The target is molt-inhibiting hormone from Cancer pagurus: RVINDDCPNLIGNRDLYKKVEWICEDCSNIFRNTGMATLCRKNCFFNEDFLWCVYATERTEEMSQLRQWVGILGAGRE

The starting antibody Fv, with heavy and light chains each numbered sequentially: VH: QVQLVQSGAEVKKPGASVKVSCKAFGYTSTDDIFHWVRQAPGQGLEWVGWIFFGDDITRYAQKFQGRVTMTRDTSISTAYMELSRLRSDDTAVYYCARTPLKRFSLFDSWGQGTMVTVSS VL: DIQMTQSPSSVSASVGDRVTIACQASQYVGNMLNWYQQRPGKAPQLLIYKASNLASGVPSRFSGSGSGTDFTLTINSLQPEDFATYYCQQFASSSQTFGGGTKLEIK

Computed backbone of the complex, before any changes:
């Protein structure tokens, strides 16, 4: 059983988590700021810094899919 | 090209609140970000915050935390900024500006500005 | 927040001159730096995005350069309509910041 205040639906969706989290890693590398990845992951990616990192990593064409994946990861029960 | 049209000038007393609207005409997307930027008379540009049109996600400049609220109504393509507990140094022109998701450029469309005057 | 330091704060120049405006970020911003032109009484307009790309309709006498923390806006062969204030702006962070502005006066 996973207790994760940021991503309650992580179990069974670790592949989605990795894909979404990659944006945060890429973002932190682009700006040479390791603290950026922590901000980007906050609240299971449902935050302003994640949105900005999607923008900064030039993945905005994938925004609809990324929002769907974030929604799956943040679902209260699974 | 998107045209942004803002609500009219406001005169307020200290302690009051003001709500400025910014309506978008033309192509808009729920993936657009709308910024609010203000400019006191004779001064430079100061970023107030932004709102993501899709999910109501916001980011505010630290100096406005607790006094500003940004909202939007996607059905009428309108963004709002409400600033509370007004003081005389909030007197400024308040601009809205859009960041189109697909163009990856910041502030490519600006509203005409809304003058907010706070007089004691 | 990322501070943006812009210099000079004002400059007076003649038509035909070459003018250079500098902008420095307090930390690394890559190429996530825009320039805006604001004519008196008007809203700002995007001039250059991502450090060096001219926005649509911007004359080629404008150019931007730089990366990381140090950026430059150059106006070659200044024209009367270039009388305006110029602002740099970083968008490397979700918390945006502008430079203090450079007022260009045409003499």
């Amino acid at each position: 059983r996973v207790i994760n205040d940021d991503c309650p639906n992580l179990i069974g969706n670790r592949d989605l988590y990795k894909k979404v989290e990659w944006i945060c890693e890429d973002c932190s590398n682009i700006f040479r700021n390791t603290g950026m990845a922590t901000l980007c992951r906050k609240n299971c990616f449902f935050n302003e810094d994640f949105l900005w990192c999607v923008y900064a990593t030039e993945r905005t064409e994938e925004m609809s899919q990324l929002r769907q994946w974030v929604g799956i990861l943040g679902a209260g029960r699974e | 090209q998107v045209q942004l049209v803002q609500s009219g000038a406001e005169v307020k007393k200290p302690g009051a609140s003001v709500k400025v609207s910014c309506k978008a005409f033309g192509y808009t997307s729920t993936d657009d970000i709308f910024h609010w930027v203000r400019q006191a008379p004779g001064q430079g540009l100061e970023w107030v915050g932004w709102i993501f049109f899709g999910d109501d996600i916001t980011r505010y400049a630290q100096k406005f935390q607790g006094r500003v609220t940004m909202t939007r109504d996607t059905s009428i393509s309108t963004a709002y900024m409400e600033l509370s507990r007004l003081r005389s140094d909030d007197t400024a022109v308040y601009y809205c500006a859009r960041t189109p998701l697909k163009r990856f450029s910041l502030f490519d469309s600006w509203g005409q500005g809304t003058m907010v005057t706070v007089s004691s | 927040d990322i501070q943006m330091t812009q210099s000079p704060s004002s400059v007076s120049a003649s038509v035909g001159d070459r003018v250079t405006i500098a902008c420095q970020a307090s930390q690394y911003v890559g190429n996530m730096l825009n320039w805006y032109q604001q004519r008196p009484g008007k809203a700002p307009q995007l001039l250059i995005y991502k450090a060096s790309n001219l926005a649509s309709g911007v004359p080629s006498r404008f150019s931007g350069s730089g990366s990381g923390t140090d950026f430059t806006l150059t106006i070659n062969s200044l024209q009367p309509e270039d009388f305006a204030t110029y602002y740099c702006q970083q968008f490397a962070s979700s918390s945006q910041t502008f430079g203090g502005g450079t007022k260009l006066e045409i003499k």

All structures and outcomes here are computed predictions, and none has been checked by experiment.

Round 1 tries light V29I + M32E + S94P + Q96L, and the predicted verdict is reduced binding. Light Pro94 has no hydroxyl, so it gives up serine's hydrogen bond to target Asp49, along with contact to Glu48. Light Glu32 loses target Ala56, and several heavy-chain contacts slip too. The starting design remains the template.

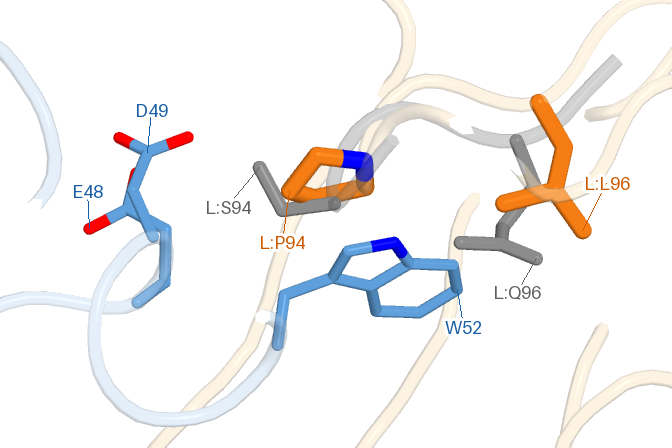
Light S94P + Q96L beside target Glu48, Asp49 and Trp52, with old side chains gray, new ones orange and target residues blue. Each close-up shows one of several predicted models, with close polar atoms joined by dashes; the description keeps to bonds found in a majority of the models.

Following heavy F52Y with light A92G + S94P in round 2, the binder is predicted to bind more strongly. Heavy Tyr52 keeps its ring against target Leu51 and adds a hydrogen bond to Arg67, a plausible source of the gain. Light Gly92 only grazes target Phe31, while light Pro94 rests on target Asp49 and Trp52. All three substitutions enter the template.

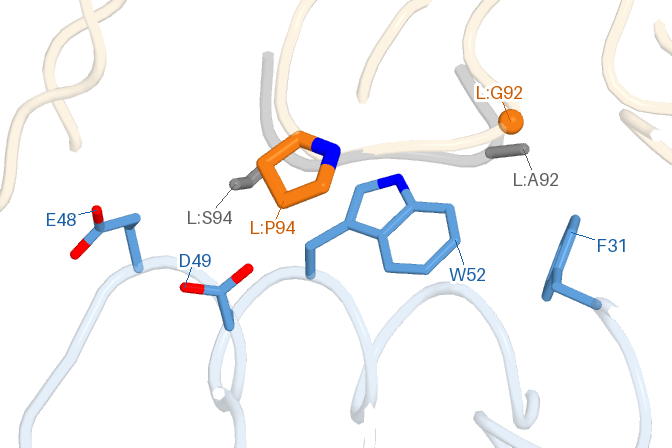
Light S94P + A92G with target Phe31, Glu48, Asp49 and Trp52.

In round 3, heavy Y52W + L106V with light Y28Q shows reduced binding in the prediction. Heavy Trp52 reaches target Met63 but loses the hydrogen bond to Arg67. Light Gln28 abandons target Phe31 and Arg32, which probably prefer an aromatic neighbor.

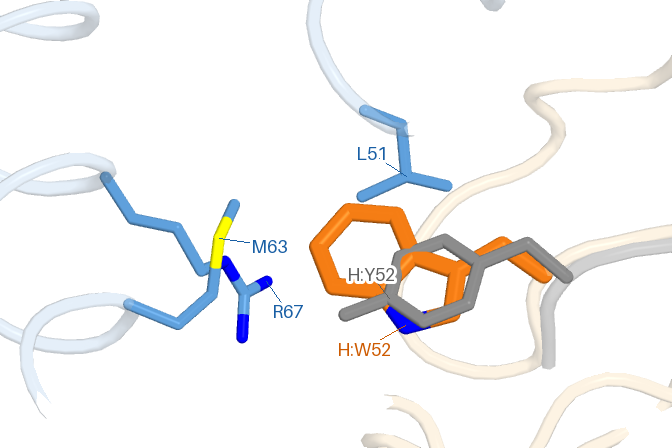
Heavy Y52W with target Leu51, Met63 and Arg67.

Round 4 compares heavy F53M + K102S and light G92A with the template, and modelled binding is worse. Heavy Ser102 still touches target Thr60, and heavy position 53 has no stable contact either way. Light Ala92 regains target Phe31 as light Tyr28 loses it, so the added methyl may compete with a more useful contact.

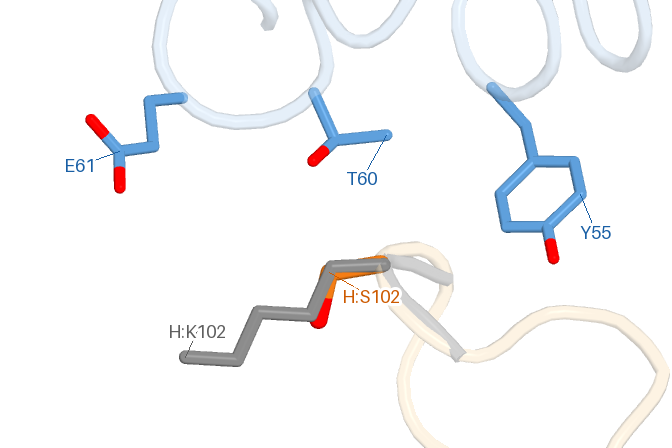
Heavy K102S with target Tyr55, Thr60 and Glu61.

For round 5, heavy K102Q + R103V with light S93A, estimated affinity is probably lower than the template's. Heavy Gln102 only brushes target Thr60, and heavy Tyr52 loses its bond to target Arg67. Light Ala93 keeps the hydrogen bond to target Trp52, which needs only its backbone.

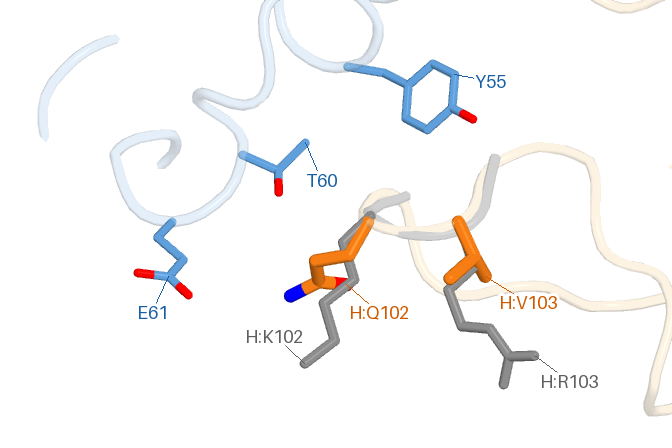
Heavy K102Q + R103V with target Tyr55, Thr60 and Glu61.

The computed verdict on round 6, heavy W50H + F104L with light Y28W + V29I, is reduced binding. Heavy His50 hydrogen-bonds to target Glu48 but loses tryptophan's broad packing over Glu48 and Leu51. Light Trp28 adds a bond to the backbone of target Ile30, while heavy Tyr52 loses its bond to target Arg67. The new polar contacts apparently fail to cover the losses.

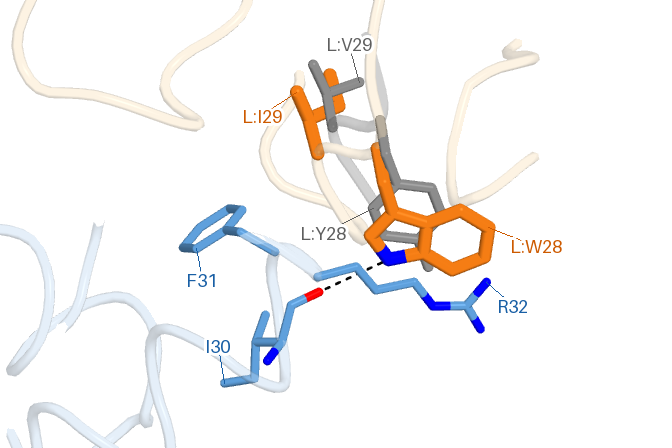
Light Y28W + V29I with target Ile30, Phe31 and Arg32.

Following heavy K102S with light G92Y + P94S in round 7, predicted binding is far weaker. Light Tyr92 lies against target Phe31, and light Ser94 keeps target Trp52 but not Asp49. The salt bridge from heavy Arg59 to target Glu48 and the bond from heavy Tyr52 to target Arg67 both go, suggesting that the bulky ring shifts the whole fit.

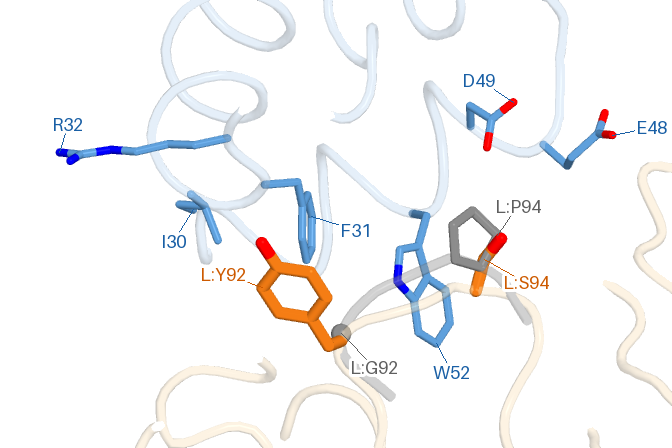
Light P94S + G92Y with target Phe31, Asp49, Trp52 and their neighbors.

In round 8, heavy P100R with light G30K + M32E shows improved binding in the prediction. Light Lys30 lays its long side chain on target Ile30 and Phe31, where glycine offered almost nothing. Light Glu32 keeps contact with target Phe31 and gains a hydrogen bond to Tyr55. Heavy Arg100 has no stable target contact, though nearby heavy Lys102 trades target Thr60 for a salt bridge with Glu61. The credit cannot be divided, and all three substitutions are carried forward.

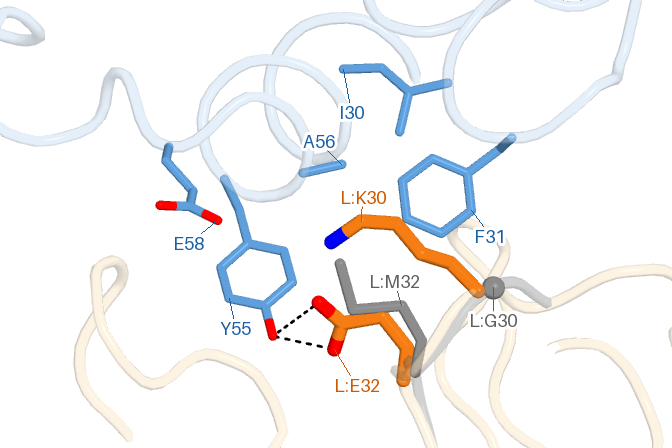
Light M32E + G30K with target Ile30, Phe31, Tyr55, Ala56 and Glu58.

Round 9 sets heavy W50Y + L101M and light P94L against the template, and modelled binding is far worse. Light Leu94 leaves target Asp49 and Trp52 for Leu39, and heavy Tyr50 loses target Glu48. Heavy Met101 swaps target Met63 for Val54. Salt bridges to target Arg67 and Glu48 also break, probably adding to the cost.

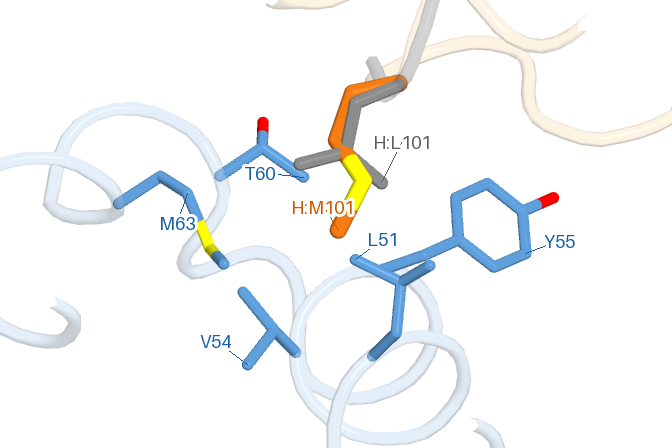
Heavy L101M with target Leu51, Val54, Tyr55, Thr60 and Met63.

For round 10, heavy I57F + F104I with light F91S, estimated affinity is close to the template's. Heavy Phe57 adds contacts with target Phe46 and Leu51, but heavy Ile104 loses that leucine and light Ser91 barely reaches target Trp52 and Tyr55. Gains and losses seem to cancel, and the template stays.

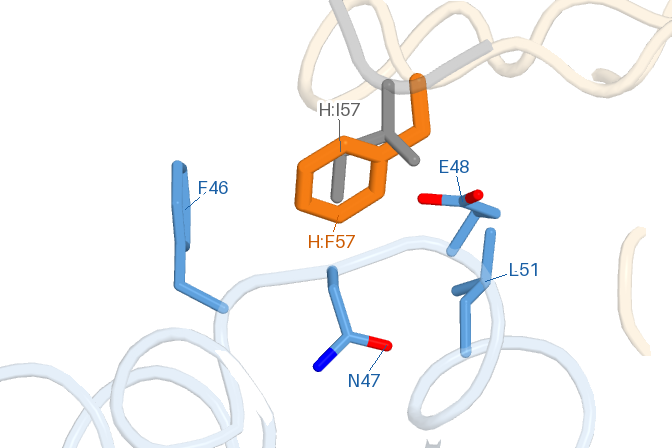
Heavy I57F with target Phe46, Asn47, Glu48 and Leu51.

The predicted verdict on round 11, heavy K102Y + F104Y with light Y28E + P94L, is greatly reduced binding. In the template these four positions touch target residues from Phe31 across to Glu61. The variant cannot be placed reliably on the target, so its contacts offer no explanation.

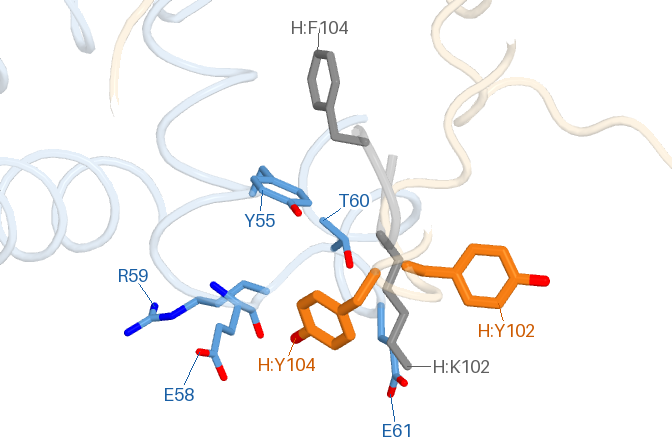
Heavy F104Y + K102Y near target Tyr55, Glu58, Arg59, Thr60 and Glu61, with the old binder laid onto the new pose.

Following heavy K102T with light K50V + G92L in round 12, the binder is expected to bind far more weakly. Heavy Thr102 touches target Thr60 in place of the Glu61 salt bridge, and light Val50 loses an already faint contact. Light Leu92 presses on target Phe31 and Met36, while light Lys30 loses that phenylalanine and light Phe91 loses its backbone bond to target Trp52. Crowding at light position 92 is again a reasonable suspect.

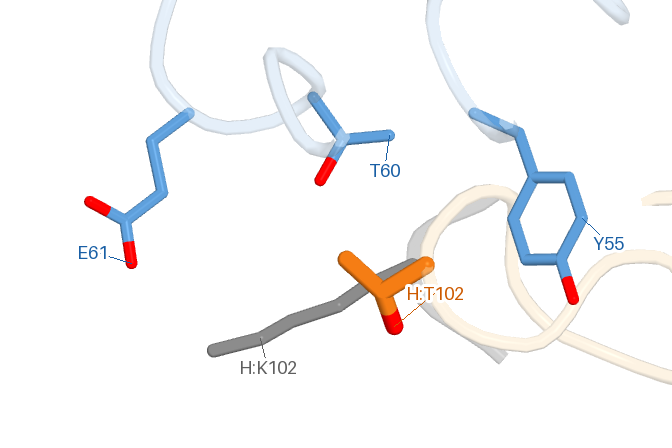
Heavy K102T with target Tyr55, Thr60 and Glu61.

In round 13, heavy D55I + L101Y + F104W shows essentially unchanged predicted binding. Heavy Tyr101 bonds to the backbone of target Leu51, heavy Trp104 adds target Trp52, and heavy Ile55 keeps target Phe46. Losing the salt bridge from heavy Asp31 to target Arg67 may offset the gains, and the substitutions are not kept.

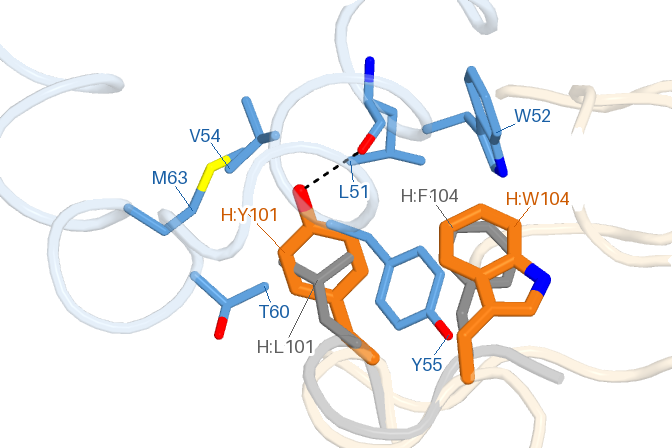
Heavy L101Y + F104W with target Leu51, Trp52, Val54, Tyr55, Thr60 and Met63.

Round 14 compares heavy L101I and light K30I + P94V with the template, and modelled binding is far worse. Both isoleucines keep their predecessors' partners, and light Val94 trades target Met36 for Glu48, which explains little. The cost may lie elsewhere: heavy Asp31 and Tyr52 lose their polar links to target Arg67, and heavy Arg59 its bridge to target Asp49.

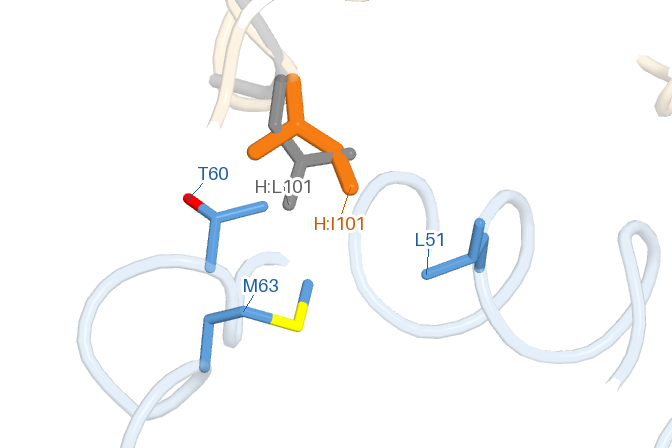
Heavy L101I with target Leu51, Thr60 and Met63.

For round 15, heavy G54E + D56G + K102H with light Q96L, estimated affinity is higher than the template's. Heavy Glu54 forms a salt bridge with target Arg67, which glycine could not reach, and this second acidic partner may account for the gain. Heavy His102 rests on target Thr60 instead of pairing with Glu61. Heavy Gly56 and light Leu96 make no stable target contact. All four join the template.

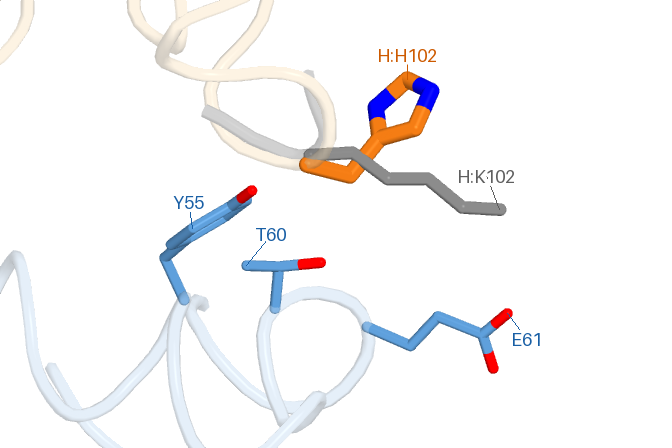
Heavy K102H with target Tyr55, Thr60 and Glu61.

The computed verdict on round 16, heavy I57L with light E32M + F91S, is roughly unchanged binding. Heavy Leu57 loses target Glu48, light Met32 drops the hydrogen bond to target Tyr55, and light Ser91 keeps only the backbone bond to target Trp52. Heavy Glu54 and Arg59 each lose a salt bridge as well. The contacts do not explain the tie, and the template stays.

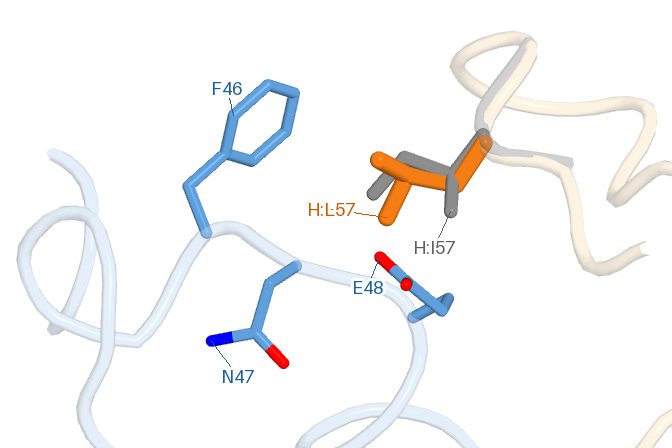
Heavy I57L with target Phe46, Asn47 and Glu48.

Following heavy H102T with light E32M + F91S + P94S in round 17, predicted binding is slightly weaker. Light Met32 and Ser91 behave as in the previous round, and heavy Thr102 keeps target Thr60. Light Ser94 recovers its hydrogen bond to target Asp49, but heavy Arg59 loses both salt bridges and heavy Glu54 loses its own, which may tip the balance.

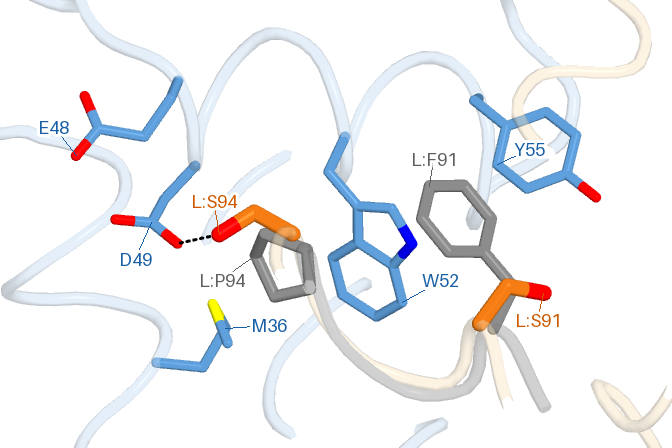
Light P94S + F91S with target Met36, Glu48, Asp49, Trp52 and Tyr55.

The best design is the round 15 template, with a confidently modelled interface and far better predicted binding than the start. It carries heavy F52Y + G54E + D56G + P100R + K102H and light G30K + M32E + A92G + S94P + Q96L: VH: QVQLVQSGAEVKKPGASVKVSCKAFGYTSTDDIFHWVRQAPGQGLEWVGWIYFEDGITRYAQKFQGRVTMTRDTSISTAYMELSRLRSDDTAVYYCARTRLHRFSLFDSWGQGTMVTVSS VL: DIQMTQSPSSVSASVGDRVTIACQASQYVKNELNWYQQRPGKAPQLLIYKASNLASGVPSRFSGSGSGTDFTLTINSLQPEDFATYYCQQFGSPSLTFGGGTKLEIK

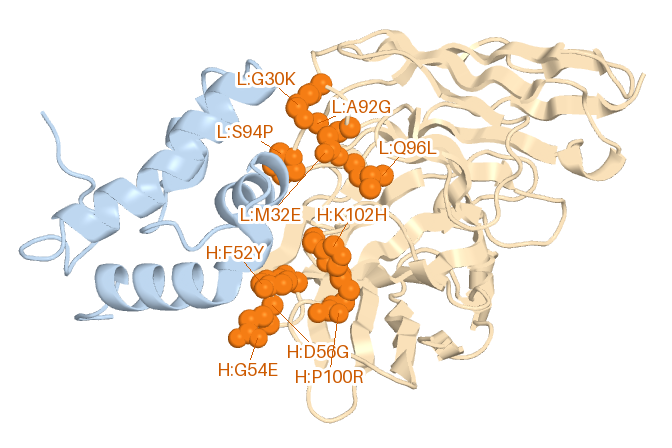
The final complex, with the target pale blue, the binder pale orange and side chains that differ from the start as orange spheres.

No substitution is tested alone, so the preferences at each position are inferences. The predictions favor complementary charges around a hydrophobic center. Target Arg67 takes acidic heavy Asp31 and Glu54 plus the hydroxyl of heavy Tyr52, while target Glu48 and Asp49 pair with basic heavy Arg59. Large nonpolar side chains at heavy positions 50, 101 and 104 cover target Leu51, Tyr55 and Met63. Aromatic light Tyr28 and the long side chains of light Lys30 and Glu32 surround target Phe31, and the backbone at light positions 91 and 93 bonds to target Trp52, with glycine favored at light 92 and proline at light 94.

Heavy positions 55, 57, 101 and 104 and light positions 32 and 91 appear to tolerate some change. The predictions disfavor bulk at light 92, leucine or valine at light 94, replacing heavy Trp50 or light Tyr28, and combinations that break the hydrogen bond between heavy Tyr52 and target Arg67.